Researcher: The target is bacterial ribosome-binding factor A: MNYKRADRVAAQILVDVSQIILHEMADPNMGFMTITKVKVTDDLRLAKIYYSVLGDEDIQEKATEALHKAHGHIRAELGHRLSLRFVPELAFYYDDTAAYADRINRILDKIHQADSPPEPDPNAE

The starting nanobody, numbered sequentially along its chain, is: DVQLQASGGGSVQAGGSLRLSCVASQNIFSFKFMGWYRQVPGSQRERVALILPEGTMYAGSVEGRFTISRDNAKNSIYLQMNNLKPEDSAVYYCRARGDDAYWGQGTQVTVSS

A model of the two together, with the target as the first chain:
Amino acid sequence: MNYKRADRVAAQILVDVSQIILHEMADPNMGFMTITKVKVTDDLRLAKIYYSVLGDEDIQEKATEALHKAHGHIRAELGHRLSLRFVPELAFYYDDTAAYADRINRILDKIHQADSPPEPDPNAE
Amino acid sequence: DVQLQASGGGSVQAGGSLRLSCVASQNIFSFKFMGWYRQVPGSQRERVALILPEGTMYAGSVEGRFTISRDNAKNSIYLQMNNLKPEDSAVYYCRARGDDAYWGQGTQVTVSS
């Protein structure tokens, strides 16, 4: 299968956004952020950027806040690096691939142990 | 002190929908963000969705299926959960962050295959 233009642009955006965060932004709350995947729509108008942050909820929330405050700067700097007629809109997603895989595995284990009752939720009504 | 009360959980078959609500005891304009986390027993709480003045953030596993929204008049946020899957089963917690951070009590979501 031939590579689509969107896939090539996504690969370039992954590199460029990673560099912008790492080298050009002096925000310590972004310090352990990794861009893990980028998907670009076929019309090249939207880039979905997946990221992870090493840390607890407080660190992750601060990183997300910093990322959203820097959204305009990141998009503007990306525009200087890309040779596209329009700079894509950026949508950021938290990459929960590992946690999601763990949830699927727990469901499979629970199915194999079908006789065990579920633990009661104290807030269920 | 800030009180967050989550509701709207329940049992639903895969492919179904639920809408969670979280009501704050004070004006939600004062928070930097609010959102939803979820937890399966034995695991850490996992981020699902946040709503900020600058926009929204979603976990990749709920992309396109969940929508977070805000109603300032009711001091509430909502999570519309569509096309639910068994792996979405968890206790869902409301979160708010201003100068300090707050958790609501959880509401159970159970999705059967």
């Amino acid at each position: 299968m031939n590579y689509k233009r969107a896939d090539r642009v996504a690969a370039q955006i992954l590199v460029d956004v990673s560099q912008i965060i790492l080298h050009e932004m002096a925000d310590p709350n972004m310090g352990f952020m990794t861009i893990t995947k980028v998907k670009v729509t076929d019309d090249l108008r939207l880039a979905k950027i997946y990221y992870s942050v090493l840390g607890d909820e407080d660190i992750q929330e601060k990183a997300t806040e910093a990322l959203h405050k820097a959204h305009g700067h990141i998009r503007a700097e990306l525009g200087h690096r890309l040779s596209l007629r329009f700079v894509p809109e950026l949508a950021f997603y938290y990459d929960d691939t590992a946690a999601y895989a763990d949830r699927i595995n727990r469901i499979l284990d629970k199915i194999h142990q079908a006789d065990s009752p579920p633990e009661p939720d104290p807030n269920a009504e | 002190d800030v009180q967050l009360q989550a509701s709207g959980g329940g049992s639903v078959q895969a492919g179904g929908s639920l809408r969670l609500s979280c009501v704050a005891s004070q004006n939600i304009f004062s928070f930097k963000f609010m959102g939803w986390y979820r937890q399966v027993p034995g695991s850490q709480r996992e981020r699902v969705a946040l709503i900020l003045p600058e926009g929204t953030m979603y976990a990749g596993s709920v992309e396109g299926r969940f929508t977070i929204s805000r109603d300032n008049a009711k001091n509430s946020i909502y999570l519309q959960m569509n096309n639910l899957k068994p792996e979405d089963s968890a206790v869902y917690y409301c979160r708010a962050r201003g100068d300090d951070a707050y958790w609501g009590q959880g509401t159970q979501v159970t999705v059967s295959s």

Modeller: All the structures and binding changes here are computed predictions, not measurements.

Researcher: What does K32E+F33Y+L52A+R95D do to the nanobody?

Modeller: It ranks far worse than the start, which remains the baseline. No reliable complex emerges, so only the old contacts offer clues. R95 in CDR3 forms salt bridges with target D58 and E61, where aspartate would probably be repelled. L52A also shortens a CDR2 side chain lying against target E65 and H68, and the CDR1 substitutions may contribute.

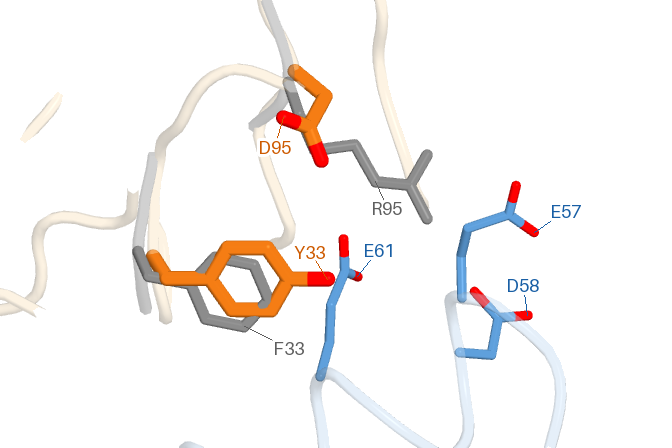
R95D and F33Y overlaid on the baseline pose near target E57, D58 and E61, with old side chains gray, new ones orange and target residues blue. In every panel, a dashed line is a polar contact in that particular model; the description keeps to bonds found in a majority of the models.

Researcher: How about F33S+L52F+M57D+Y58L?

Modeller: This candidate ranks better and becomes the baseline. Binder S33 hydrogen-bonds to target E61, which phenylalanine only rested against. In CDR2, F52 reaches target T64 as well as E65 and H68, while D57 adds hydrogen bonds to target Y51 and H68 that methionine lacked. Binder L58 keeps the backbone pairing with target Y94. Better polar matching plausibly helps, though no substitution is isolated.

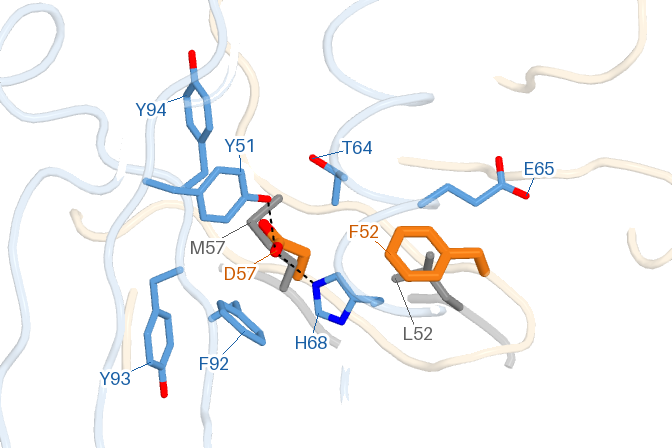
M57D and L52F beside target Y51, T64, E65 and H68.

Researcher: And S33A+E54Y+T56S+D57H?

Modeller: It ranks far worse. Alanine cannot keep the hydrogen bond to target E61, and histidine gives up those to target Y51 and H68 for one to the F92 backbone. Binder Y54 gains bonds to target E65 and H68, apparently without making up the loss.

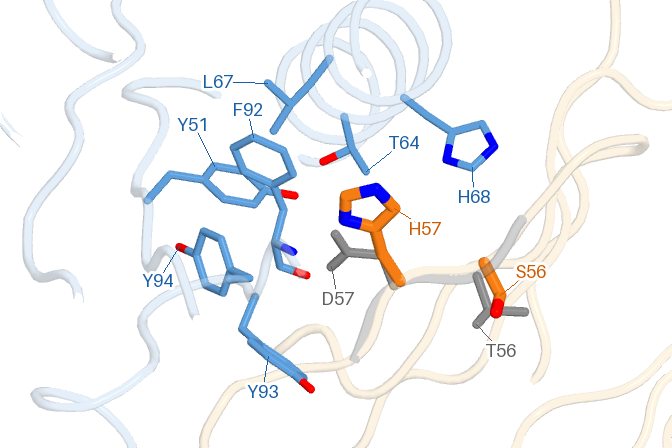
D57H and T56S near target Y51, H68 and F92.

Researcher: What happens with L50R+D57N+A59T+R97E?

Modeller: The ranking is far worse, with no dependable structure. In the baseline, binder L50 sits against target E61 and T64, and R97 in CDR3 pairs with target E61 and E65. Reversing that charge is a likely problem, although the CDR2 substitutions could also matter.

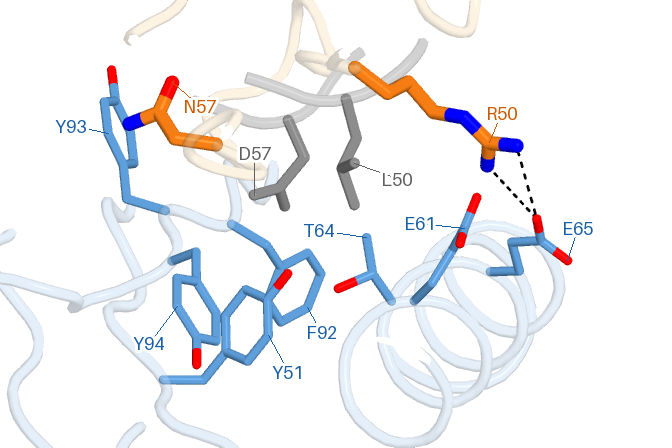
D57N and L50R near target Y51, E61 and T64.

Researcher: Where does S33M+D57R+L58F land?

Modeller: It ranks worse. Methionine still touches target E61, and arginine lies along target Y51, T64, F92 and Y94, but the hydrogen bonds from both positions disappear. Framework R47 also loses its bond to target Y51. Contact alone seems a poor replacement for these polar links.

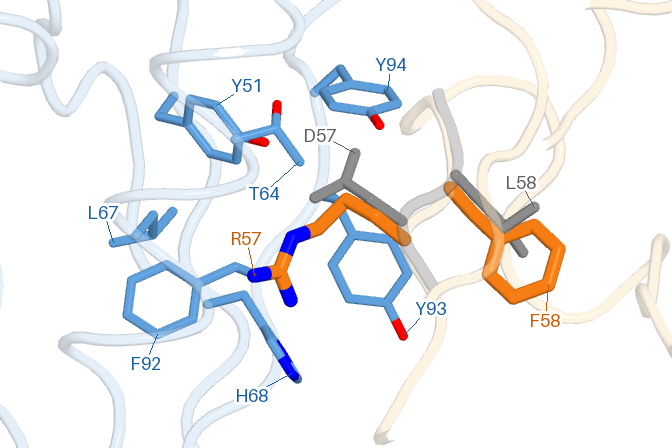
D57R and L58F beside target Y51, F92, Y93 and Y94.

Researcher: What about F29S+G55S+G98S?

Modeller: It ranks about the same, so the baseline stays. The CDR2 serine hydrogen-bonds to target H68 and touches H71, while binder L50 loses contact with target E61 and T64, perhaps offsetting the gain. Binder positions 29 and 98 have no lasting target contact before or after.

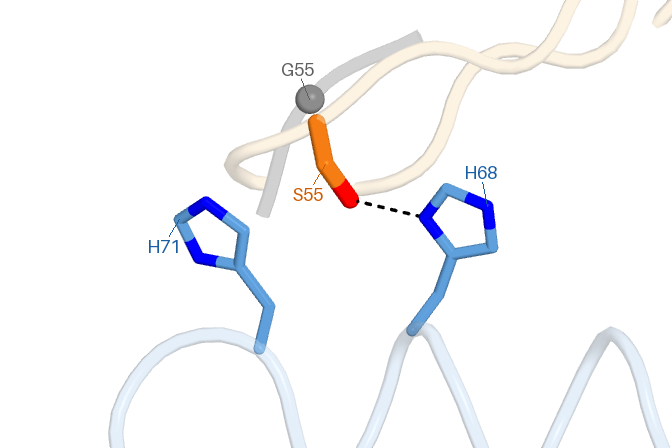
G55S near target H68 and H71, with the old binder overlaid on the new pose.

Researcher: How does P53D+E54D+D57E+D99K fare?

Modeller: Its ranking is essentially unchanged, and it is not kept. Glutamate at binder position 57 preserves the hydrogen bonds to target Y51 and H68, suggesting that either acid fits there. The shorter binder D54 only grazes target K69, and positions 53 and 99 stay off the interface.

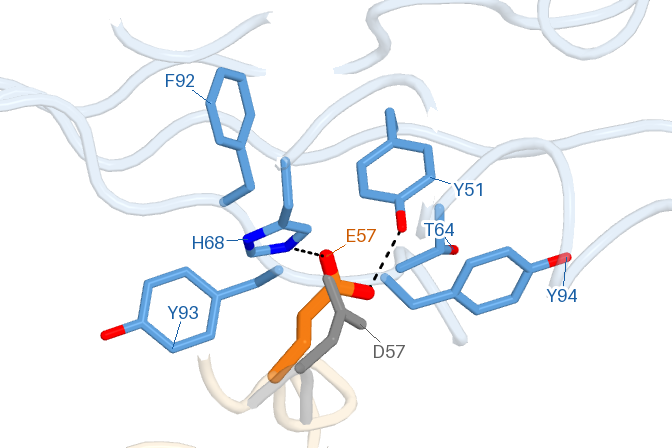
D57E beside target Y51, H68, F92 and Y93.

Researcher: And F29S+S33F+D57E+A101G?

Modeller: It ranks roughly level, leaving the baseline in place. Glutamate again bonds to target Y51 and H68. Phenylalanine trades the hydrogen bond to target E61 for simple contact, while binder R45 and R97 gain salt bridges to target E57 and D58, respectively. Binder S33 therefore looks dispensable in this combination.

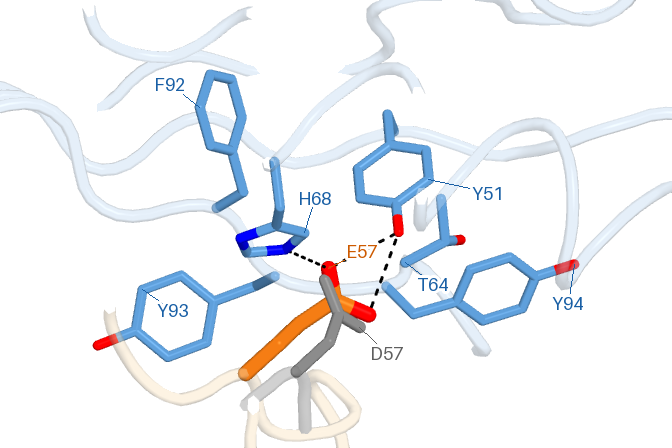
D57E among target Y51, T64, H68 and Y93.

Researcher: What comes of L50Y+E54Q+L58G+R95K?

Modeller: This one ranks far worse and cannot be placed reliably. Lysine keeps the charge of binder R95 but may not reproduce its bridging of target D58 and E61. Alternatively, tyrosine could crowd target E61 and T64, or glycine could loosen the backbone paired with target Y94.

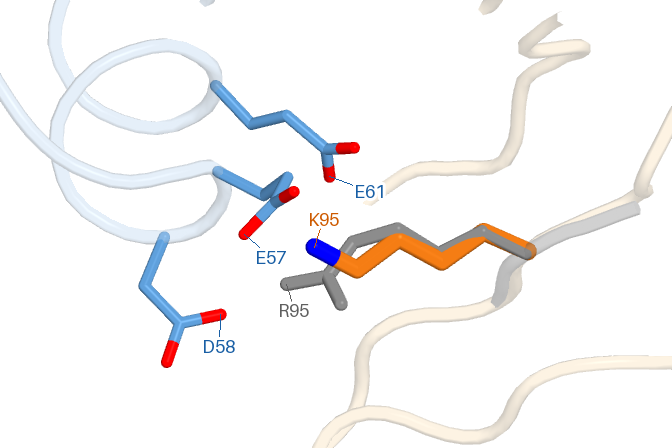
R95K overlaid on the baseline pose near target E57, D58 and E61.

Researcher: How about S33R+T56S+D57L?

Modeller: It ranks worse. Binder R33 forms salt bridges with target E61 and E65, but binder R97 exchanges target E61 for D58, so the extra charge may mostly reshuffle partners. Leucine nestles among the target's aromatic residues yet cannot hydrogen-bond to Y51 and H68 as aspartate did, a plausible cost.

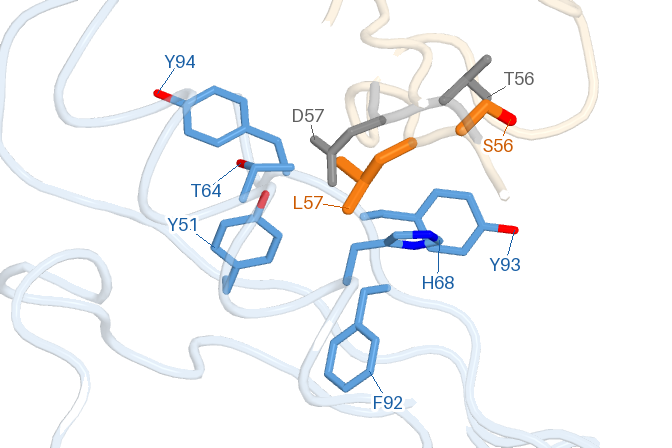
D57L and T56S near target Y51, H68, F92 and Y94.

Researcher: What does F52T+E54Y+D57Y give?

Modeller: A candidate that ranks far worse. Threonine loses the contacts that the F52 ring made along the target helix at T64, E65 and H68. Binder Y57 still bonds to target H68 but no longer to Y51, and binder Y54 leans on H68 instead of K69. Both the lost helix coverage and the lost bond may count.

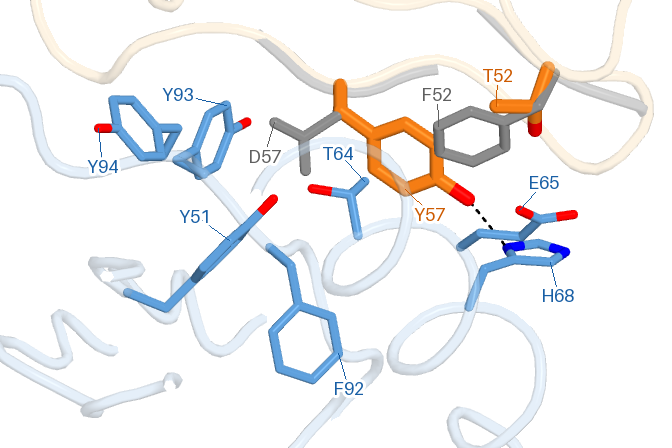
D57Y and F52T beside target Y51, T64, E65 and H68.

Researcher: And F52V+L58F+R95Y+R97K?

Modeller: That ranks far worse too, and its position on the target is uncertain. The baseline's CDR3 arginines engage target D58, E61 and E65. Tyrosine removes a charge and lysine changes the geometry of the other, while valine offers the same helix less surface than phenylalanine. Any of these could contribute.

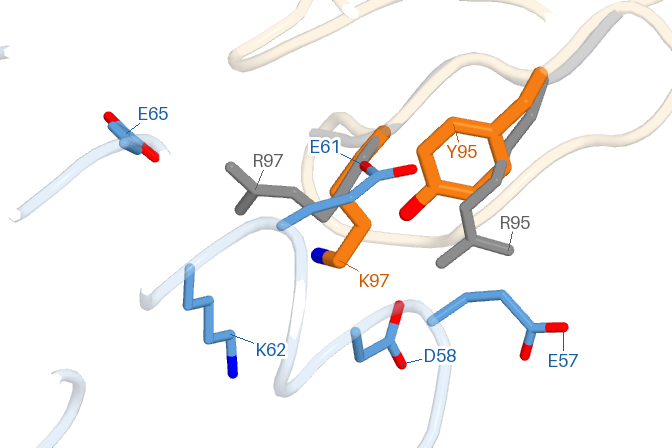
R95Y and R97K overlaid on the baseline pose near target D58, E61 and E65.

Researcher: Where does S33D+L50V+R95F+R97E stand?

Modeller: It ranks far worse, without a trustworthy complex. Both CDR3 arginines are gone, and acids now occupy binder positions 33 and 97, which faced target E61. Repulsion from the acidic helix is a reasonable inference.

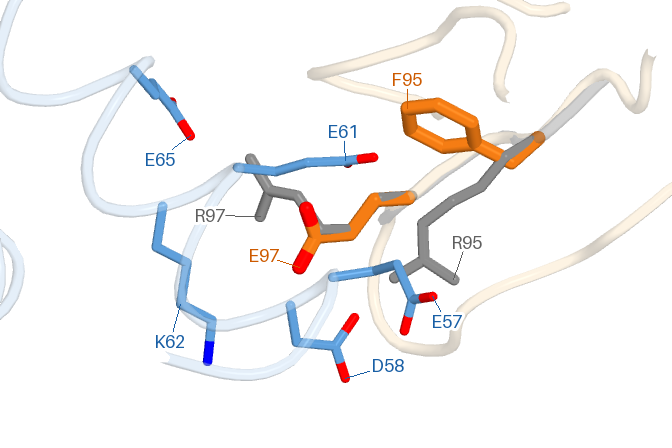
R97E and R95F overlaid on the baseline pose near target E57, D58, E61 and E65.

Researcher: What about P53S+G55S+G98S?

Modeller: It ranks better, and all three substitutions enter the baseline. Binder S55 rests against target H68, where glycine had no stable contact. Binder R97 gains contact with target D58, and E54 loses target K69. Neither S53 nor S98 engages the target. The earlier candidate with G55S and G98S ranked level but carried F29S instead of P53S, so replacing the proline or retaining F29 may matter. The contacts do not explain the difference.

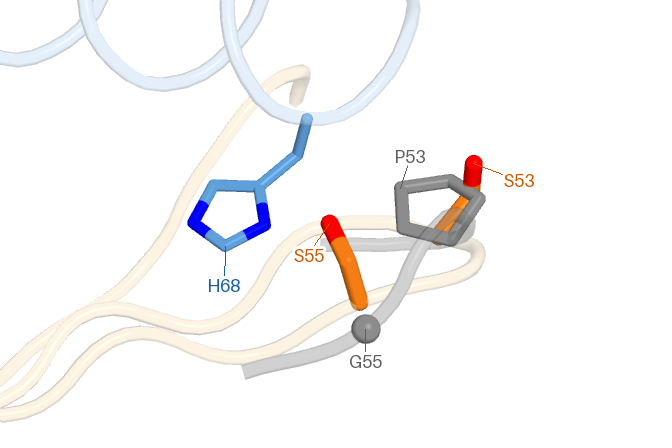
G55S and P53S with target H68.

Researcher: How does L50K+D57V+A59W+R97D compare?

Modeller: It ranks far worse than the new baseline, and no arrangement is convincing. Valine cannot make the side-chain bonds to target Y51 and H68, and aspartate replaces an arginine paired with target E61 and E65. Tryptophan may also be too large where binder A59 meets target D96.

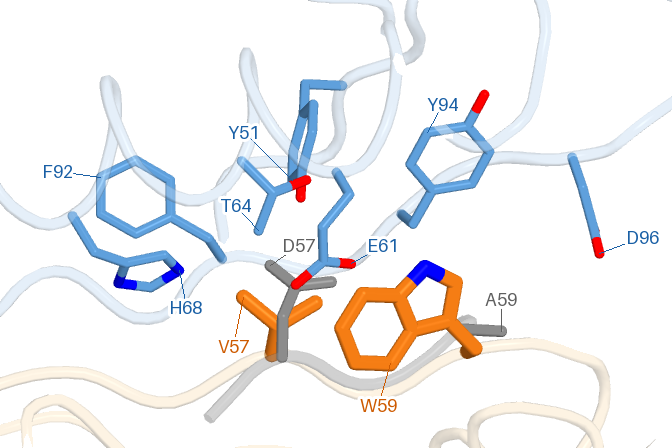
D57V and A59W near target Y51, H68, Y94 and D96.

Researcher: And L58V+R95H+R97T?

Modeller: The candidate ranks far worse, with its docking unresolved. Threonine and mostly neutral histidine are poor substitutes for the arginines bridging to target D58, E61 and E65. No acid is added, so losing positive charge may be enough, although L58V is not separated out.

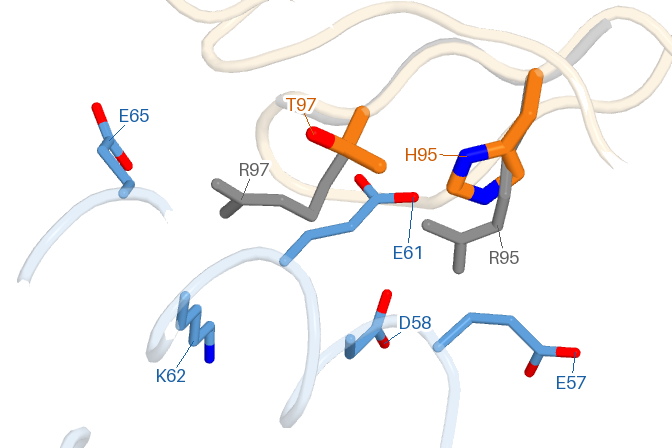
R97T and R95H overlaid on the baseline pose near target D58, E61 and E65.

Researcher: What follows from F29S+L58Y+S98G?

Modeller: The ranking hardly moves, and the baseline holds. Tyrosine lacks leucine's contact with target Y93 but keeps the backbone bond to Y94, suggesting that the main chain matters more here. Binder positions 29 and 98 still have no steady partner on the target.

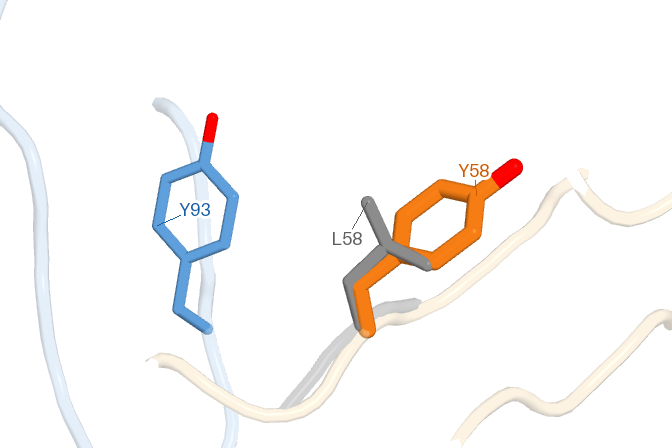
L58Y beside target Y93.

Researcher: How about L50D+F52M+T56S?

Modeller: It ranks worse. Aspartate replaces leucine's contacts with target E61 and T64 with a like charge near E61, and binder S33 loses its bond to that glutamate. Methionine still covers target T64 and E65, and new hydrogen bonds appear elsewhere, so charge repulsion is the likelier cause.

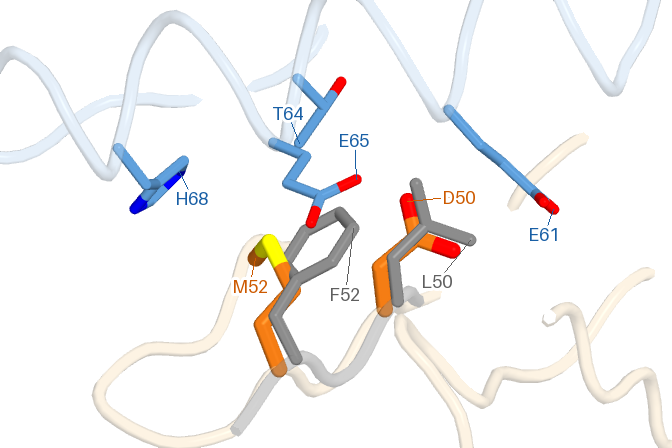
F52M and L50D near target E61, T64, E65 and H68.

Researcher: What happens with S33N+S55T+L58G?

Modeller: It ranks far worse and yields no reliable complex. Larger side chains replace the serines facing target E61 and H68, and flexible glycine may destabilize the stretch paired with target Y94. Both candidates containing L58G fare badly, but neither isolates it.

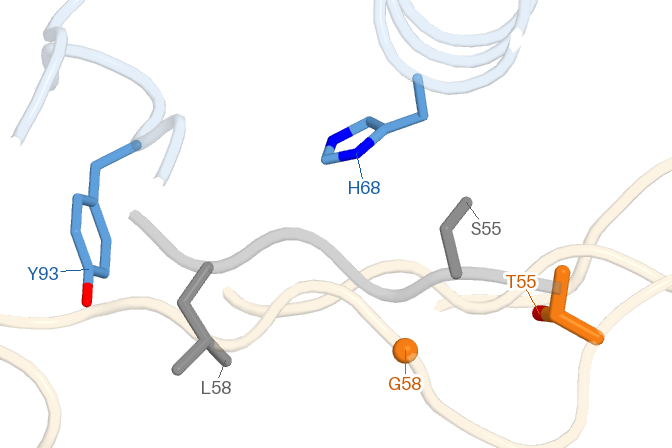
L58G and S55T overlaid on the baseline pose near target H68 and Y93.

Researcher: Which design is best overall?

Modeller: The one carrying F33S+L52F+P53S+G55S+M57D+Y58L+G98S. It ranks far better than the start, and its interface is predicted with confidence. Its sequence is: DVQLQASGGGSVQAGGSLRLSCVASQNIFSFKSMGWYRQVPGSQRERVALIFSESTDLAGSVEGRFTISRDNAKNSIYLQMNNLKPEDSAVYYCRARSDDAYWGQGTQVTVSS

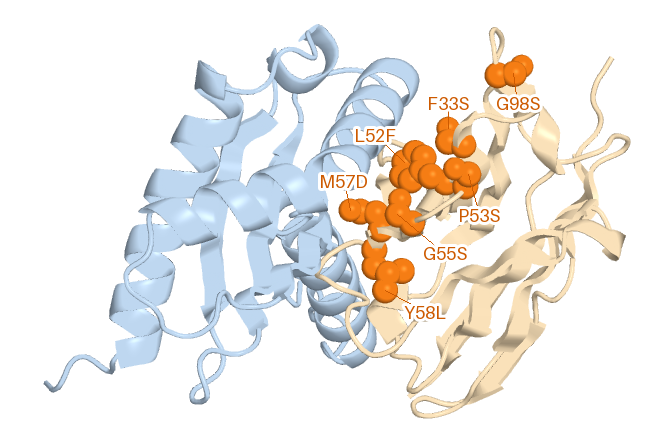
The whole final complex, with the target pale blue, the binder pale orange and side chains that differ from the start as orange spheres.

Researcher: What does this target want from a binder?

Modeller: The predictions favor arginines at binder positions 95 and 97, facing the acidic helix at target D58, E61 and E65. Along that helix they favor hydrophobic coverage from binder L50 and a large side chain such as F52. At binder position 57 they prefer aspartate or glutamate, able to hydrogen-bond to both target Y51 and H68. Serine suits binder positions 33 and 55, though its individual benefit is unproven, and leucine or tyrosine at 58 supports backbone pairing with target Y94.

The framework carries much of the modelled interface as well: binder Y37 bonds to target E61, R47 to target Y51 and T64, and S61 to target D96, while binder E46 and E63 pair with target R103 and K48. These positions are never varied, so their preferences remain open.

The predictions argue against acids facing the acidic helix, replacing the CDR3 arginines, a small residue at binder position 52, losing the acid at 57 and glycine at 58. Because the substitutions come in groups, each of these preferences is an inference from recurring patterns.